Side-chain swaps in a minibinder against a gamma-butyrobetaine hylroxylase-like domain

A phenylalanine marks the binding site on this target, the gamma-butyrobetaine hydroxylase-like N-terminal domain-containing protein from Pseudomonadota. It sits on a strand, among arginine, lysine and serine neighbours, and offers a partner both its ring and its backbone.

Target sequence: MSDRPWPTRLSFKRSDSVLDISFEGGDRYAIPFELLRVESPSAEVQGHAPDQKKLVSGKSGVQITAADPVGRYAVRLSFDDGHDSGIYSWDYLHELGENADALMQAYRDRLKASGLPH

Starting minibinder, 91 residues: SREREAMRRIKREYFARMREVLRKMEAAVGDPEEFRRLKREFEEVLEEYQEEMAKVAAAAGKIVVFMADSPDILPIIRRLERIERRFRRRQ

A model of the two together, with the target as the first chain:
Amino acid sequence: MSDRPWPTRLSFKRSDSVLDISFEGGDRYAIPFELLRVESPSAEVQGHAPDQKKLVSGKSGVQITAADPVGRYAVRLSFDDGHDSGIYSWDYLHELGENADALMQAYRDRLKASGLPH
Amino acid sequence: SREREAMRRIKREYFARMREVLRKMEAAVGDPEEFRRLKREFEEVLEEYQEEMAKVAAAAGKIVVFMADSPDILPIIRRLERIERRFRRRQ
């Protein structure tokens, strides 16, 4: 039986545009709402095959308006741009939190290389 | 239940503490150093509130999600925003 990351608290901070998430064992991360949006696990963003993933741009000001638990292992996040089809597992949130700085930097580099706005 | 009673006690205690800090912040809008110190204190009290609520929920096998526009906390957040606007206008 493996130990899975289990969140103890999710705090959606409007003023900072971050999800402040805490896990059992003491891990704690601030995940930008922008990162959650552009890395949404929904088919709209990820497509149906790995090479179909979309480079979503223009989301630097996005806000999260709702968070609805899905079973015991995930949460559905609703964004103020109407995107609400992403279901984020606790494992995925832990991965995003753990790698947030690197993922944001890689995303900014991809936007720059593609001439798209932040 | 003991869970609901504990949550009500936590809300009473921490909302009263948050309101007290807000009262001090409102009185300090003309003193930027004191205002910023009190704002950090408010943020610390809010975080402690959330941690205490999360402990009670975890003992019942639940996860707590905090949204700034939740009805329980919204009046406190709106008051904080009004006080912050007064502070900015005096600067």

Every structure and binding outcome described here comes from computation, and none has been measured.

In the starting design, the binder's strand pairs with the target's through backbone hydrogen bonds from V64 and F66 to target L10 and F12. Binder V65 and M67 rest against target F12, while I63 nestles among target W6, P7 and W90. From the binder's second helix, Q50 hydrogen-bonds to target R9 and S11, and E47 forms a salt bridge with target R28. Each round makes swaps in the best binder so far, called the parent. Residues belong to the binder unless marked as the target's.

1. Mutant: V64->Y; predicted classification: strongly affinity-enhancing. Valine at this strand position offers only backbone bonding to target L10. Tyrosine keeps that, adds a backbone bond to target T8 and lies against target R9. That arginine also gains a salt bridge with E47, trades its hydrogen bond with Q50 for packing, and loses contact with F66. Longer strand pairing and a ring beside the arginine plausibly explain the gain. The variant becomes the parent.

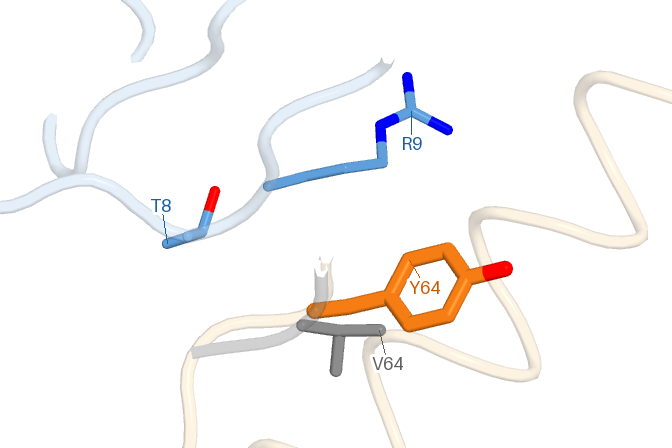
V64->Y beside target T8 and R9, with the old side chain gray, the new one orange and target residues blue. In every panel, a dashed line is a polar contact in that particular model; only those that persist from model to model count as bonds in the text.

2. What the Q50->R, D69->S variant does to predicted binding, relative to the parent, is reduce it sharply. Q50 lies against target R9 and hydrogen-bonds to target S11, while D69, in the loop after the strand, grazes target I64 and T65. The variant has no reliable bound arrangement. Repulsion between the new arginine and target R9 is a possible cause, though this round cannot separate the swaps.

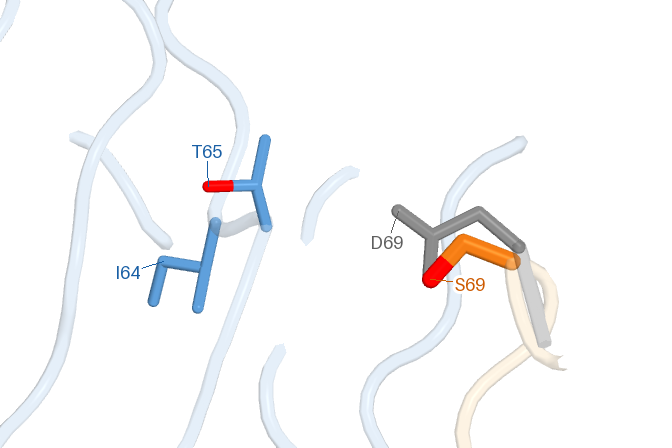
D69->S near target I64 and T65, with the variant laid onto the parent's pose.

3. With M18->L, Q50->R and E51->R applied, binding is expected to be greatly reduced. M18, in the first helix, makes no lasting target contact, and E51, in the second, only brushes target R9. The variant cannot be placed on the target with confidence. Added positive charge beside a basic strand looks unfavourable, but no single swap can be blamed.

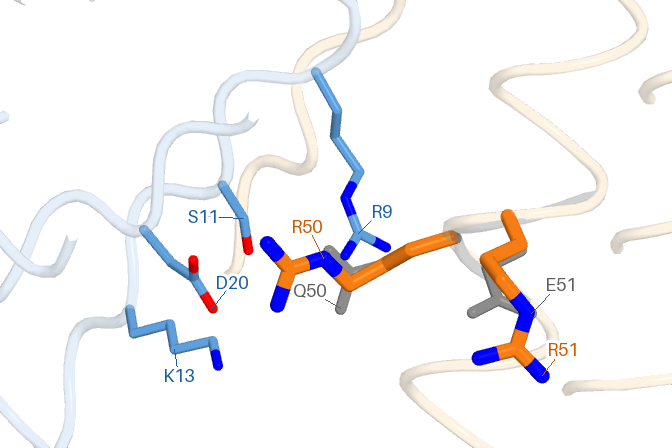
Q50->R and E51->R near target R9, S11, K13 and D20, with the variant laid onto the parent's pose.

4. The M67->F, D69->Y and R78->E swaps together reduce predicted affinity. Phenylalanine touches the same target residues as the strand's methionine: F12, I64, T65 and A66. Tyrosine settles against target R14 and T65, and the glutamate, in the third helix, removes a positive charge near target R14. These contacts look harmless or helpful and do not explain the loss.

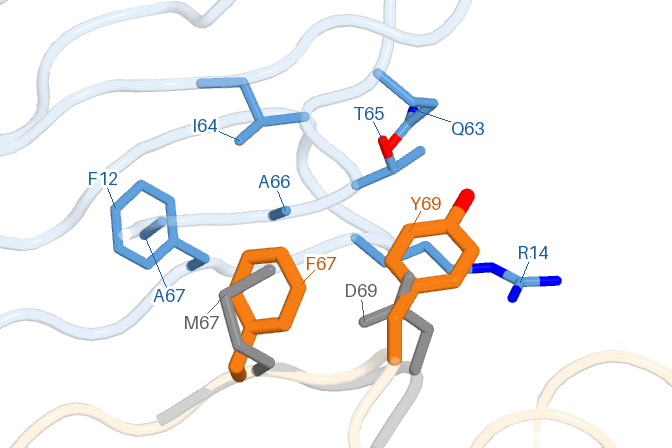
M67->F and D69->Y among target F12, R14 and Q63 through A67.

5. Mutant: D69->S; predicted classification: roughly affinity-neutral. Serine skims target I64 and T65 just as aspartate does, and E47 no longer lies close to the like charge of target D20. The parent is kept. Since it tolerates this serine, the arginine at position 50 becomes the likelier cause of the loss in round 2.

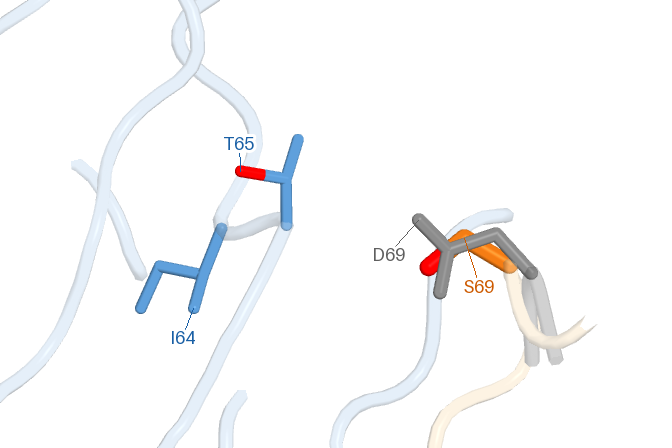
D69->S beside target I64 and T65.

6. Relative to the parent, the Q50->W variant reduces modelled binding severely. Glutamine fits against target R9 and hydrogen-bonds to target S11, whereas tryptophan yields no dependable model of the complex. A large, rigid ring probably suits this polar spot less well than a slender hydrogen-bonding side chain.

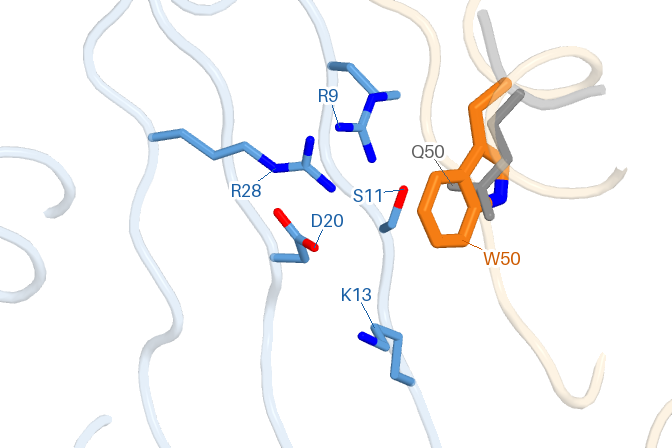
Q50->W with target R9, S11, K13, D20 and R28.

7. With Q50->E and M67->P applied, binding is predicted to be enhanced. Glutamate preserves the hydrogen bond to target S11 and forms salt bridges with target R9 and K13, while E47 gives up its bridge to target R9. Proline surrenders methionine's broad packing and only grazes target F12, and R78 is no longer close to target R14. Charge pairing may outweigh the lost packing, although neither swap is tested alone. Both pass into the new parent.

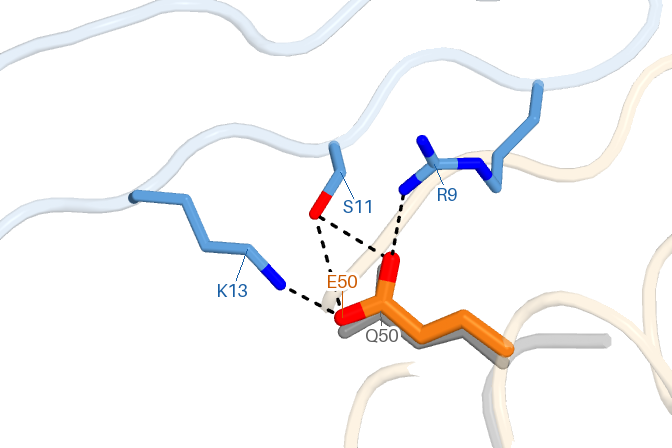
Q50->E beside target R9, S11 and K13.

8. The F66->T swap greatly reduces computed affinity. F66 lies in the paired strand, its backbone bonded to target L10 and F12 and its side against target S11. With threonine, the binder finds no convincing placement. Threonine generally suits strands and has the same backbone groups, so the ring itself presumably helps hold the pairing in position.

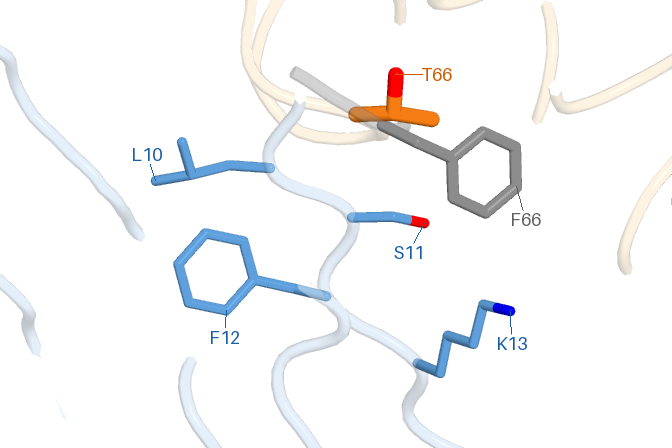
F66->T opposite target L10, S11, F12 and K13.

9. Mutant: A68->W; predicted classification: affinity-enhancing. Alanine, just past the strand, has no persistent contact with the target. Tryptophan spreads over target F12, I64, T65, A66 and A67, and E81 in the third helix gains a salt bridge with target R14. The indole appears to reclaim the surface that methionine vacated in round 7. W68 is carried forward.

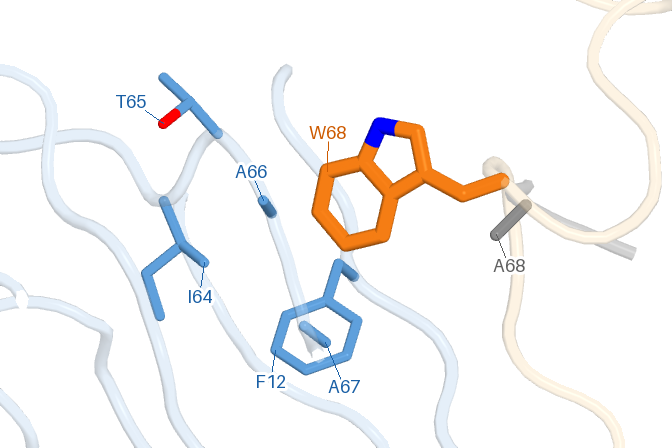
A68->W with target F12, I64, T65, A66 and A67.

10. What E81->L does to predicted binding is reduce it steeply. The salt bridge with target R14 disappears, and leucine makes only glancing contact with target R14 and S15. A hydrocarbon side chain cannot balance the arginine's charge, which suggests that this ion pair is an important anchor outside the strand.

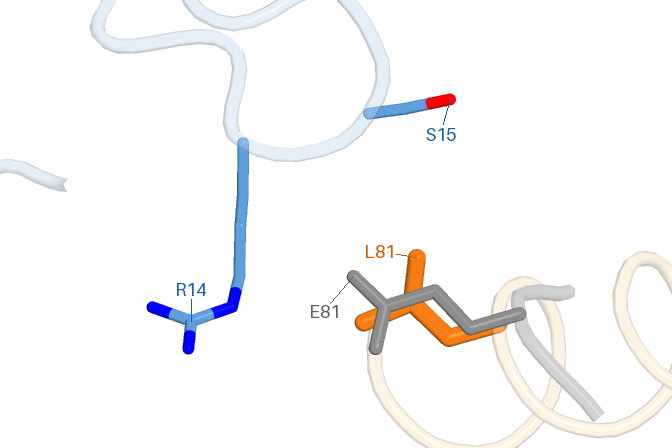
E81->L near target R14 and S15.

11. With P67->M applied, binding is expected to be much reduced. Methionine regains its packing on target F12, I64, T65 and A66, but the binder shifts. W68 picks up contacts with target S11, F12 and K13, while E50 loses its bridge to target K13, Y64 its backbone bond to target T8, and V65 its contact with target L10. In this parent, methionine and tryptophan may compete for one patch at the expense of neighbouring contacts.

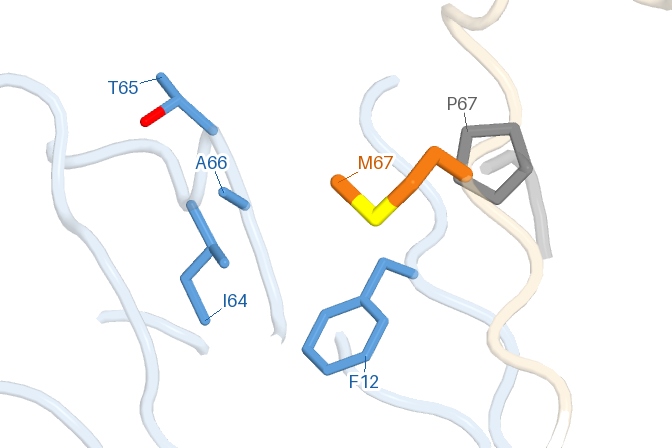
P67->M with target F12, I64, T65 and A66.

12. The D69->S swap, made in the present parent, sharply reduces predicted affinity. D69 has no stable target contact here, yet the variant lacks a trustworthy bound pose, so contacts do not explain the result. The same swap is neutral in round 5. Its effect may depend on the shape of the loop, which now follows P67 and includes W68.

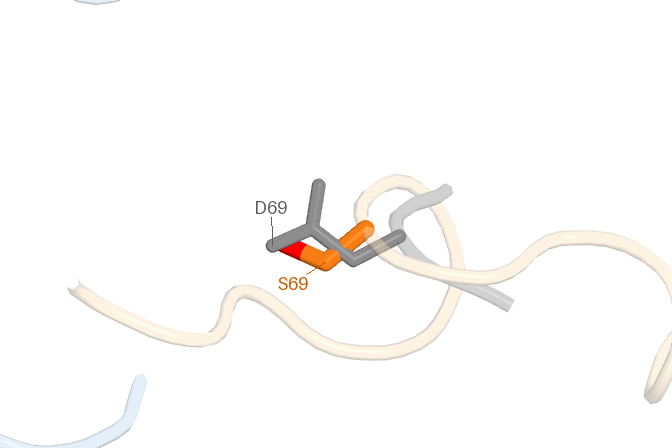
D69->S, with the variant laid onto the parent's pose and no target residue near enough to draw.

13. Mutant: Y64->W; predicted classification: affinity-reducing. Tryptophan retains the backbone bonds to target T8 and L10 and adds packing against target R9, which tyrosine lacks in this parent. The contacts give no reason for the decline, and they show that touching more of the target need not help. Tyrosine stays.

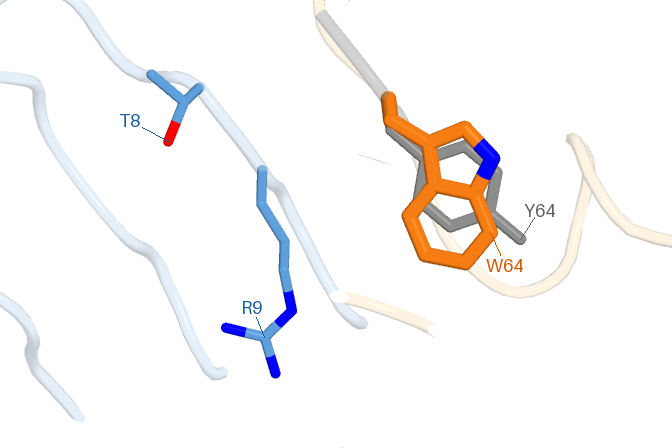
Y64->W beside target T8 and R9.

14. What the E50->Q, P67->M, D69->S variant does to modelled binding is improve it. Glutamine gives up the salt bridges but hydrogen-bonds to target R9 and S11, while E47 and Y64 renew their contacts with target R9. Methionine covers target F12, I64, T65 and A66, W68 stops packing against target I64 and A66, and serine hydrogen-bonds to the backbone of target T65. Two of these swaps are very damaging alone in the same parent, so the gain probably reflects a joint rearrangement that lets M67 and W68 share the surface. All three enter the parent.

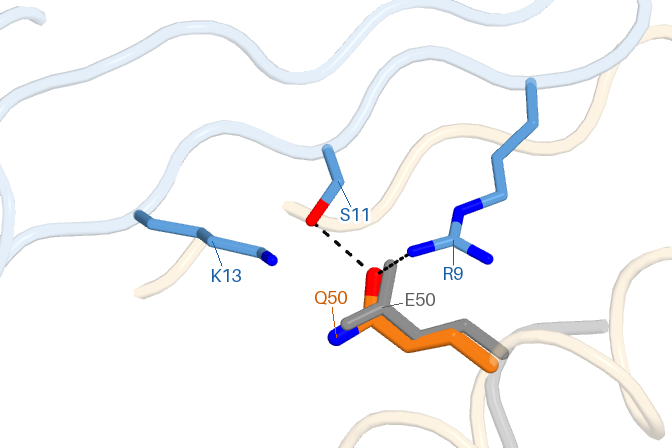
E50->Q beside target R9, S11 and K13.

15. With E81->F applied, binding is predicted to fall a long way. Glutamate both lies against target R14 and pairs with its charge, and the phenylalanine variant has no well-defined position on the target. Aromatic rings can stack on arginine, but this result and the leucine of round 10 both point to a need for the negative charge.

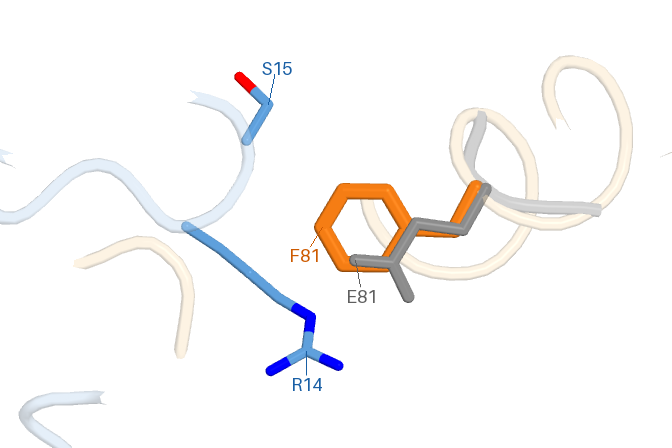
E81->F near target R14 and S15, with the variant laid onto the parent's pose.

16. The F66->N and W68->S swaps together greatly reduce expected affinity. In the parent, both residues form backbone bonds with target F12, and W68 also leans on target F12 and R14 and hydrogen-bonds to the backbone of target I64. With small polar residues in place of both rings, no reliable complex emerges. Lost aromatic packing is a reasonable inference, consistent with round 8, though each swap's share is unknown.

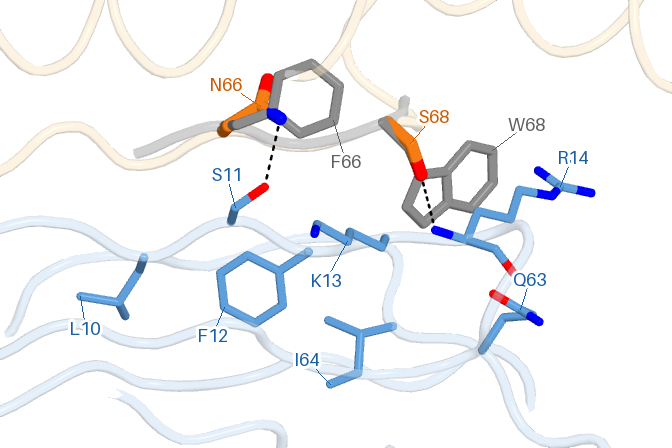
F66->N and W68->S with target L10 through R14, Q63 and I64.

17. Mutant: K62->E with R90->A; predicted classification: strongly affinity-reducing. Neither K62, in the loop before the strand, nor R90, in the third helix, has a regular target contact. The variant nonetheless adopts a different pose, in which E62 just reaches target F12. Direct contacts do not account for the loss, and altered charge interactions within the binder are only one possibility.

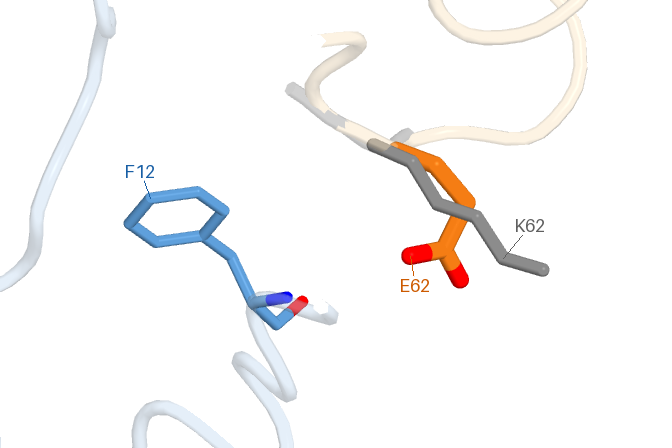
K62->E near target F12, with the parent laid onto the variant's pose.

18. Relative to the parent, I77->M reduces predicted binding. Isoleucine, in the third helix, lightly touches target R14. Methionine loses that touch, and E81 ceases to pack against the same arginine. The branched side chain may help hold target R14 and binder E81 together, so the parent keeps it.

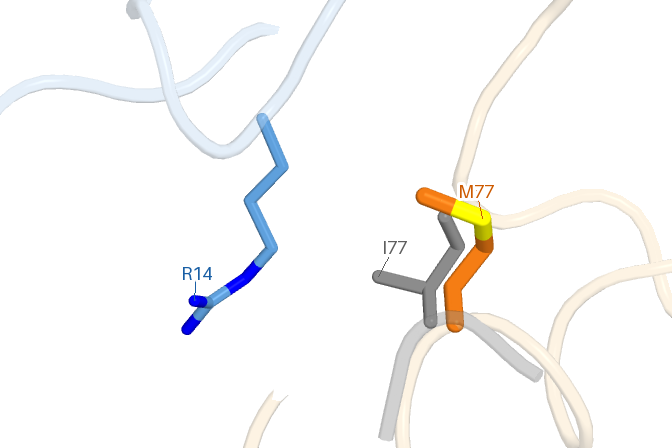
I77->M near target R14.

The best design overall is the variant from round 14: SREREAMRRIKREYFARMREVLRKMEAAVGDPEEFRRLKREFEEVLEEYQEEMAKVAAAAGKIYVFMWSSPDILPIIRRLERIERRFRRRQ

It differs from the start by V64->Y, A68->W and D69->S, with positions 50 and 67 back at their starting residues. Its predicted binding is far better than the start's, and its interface is modelled with confidence.

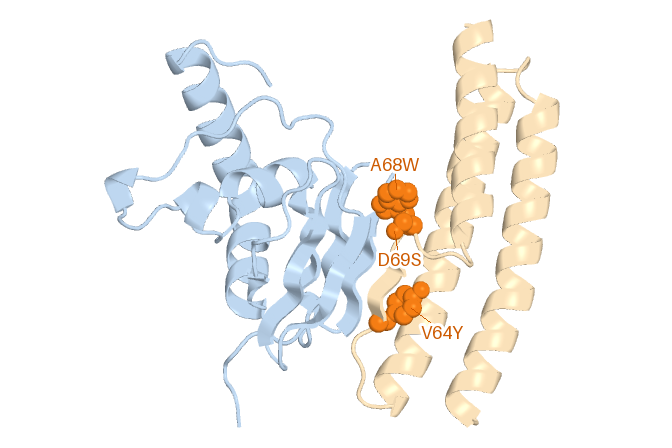
The final complex, with the target pale blue, the binder pale orange and the side chains changed by V64->Y, A68->W and D69->S as orange spheres.

The predictions favour a binder whose backbone, at positions 64, 66 and 68, pairs with target T8, L10 and F12, and whose side chains at those positions are aromatic. Tyrosine is preferred to valine or tryptophan at 64, phenylalanine at 66 and tryptophan at 68. Around them, I63 covers target W6, P7 and W90, and V65 meets target F12, though neither is varied here. Positions 50, 67 and 69 are best chosen as a set: alongside W68, the favoured combination is Q50, M67 and S69, with E50, P67 and D69 behind it and the tested mixtures far worse.

The target's basic residues call for polar or acidic partners. The models favour glutamine or glutamate at 50, facing target R9 and S11, and glutamate at 81, facing target R14, with I77 nearby. They disfavour arginine or tryptophan at 50, hydrophobic replacements at 81, small polar residues in place of the ring at 66, and the joint replacement of K62 and R90. Even a residue that scarcely touches the target needs to be judged again whenever its neighbours change.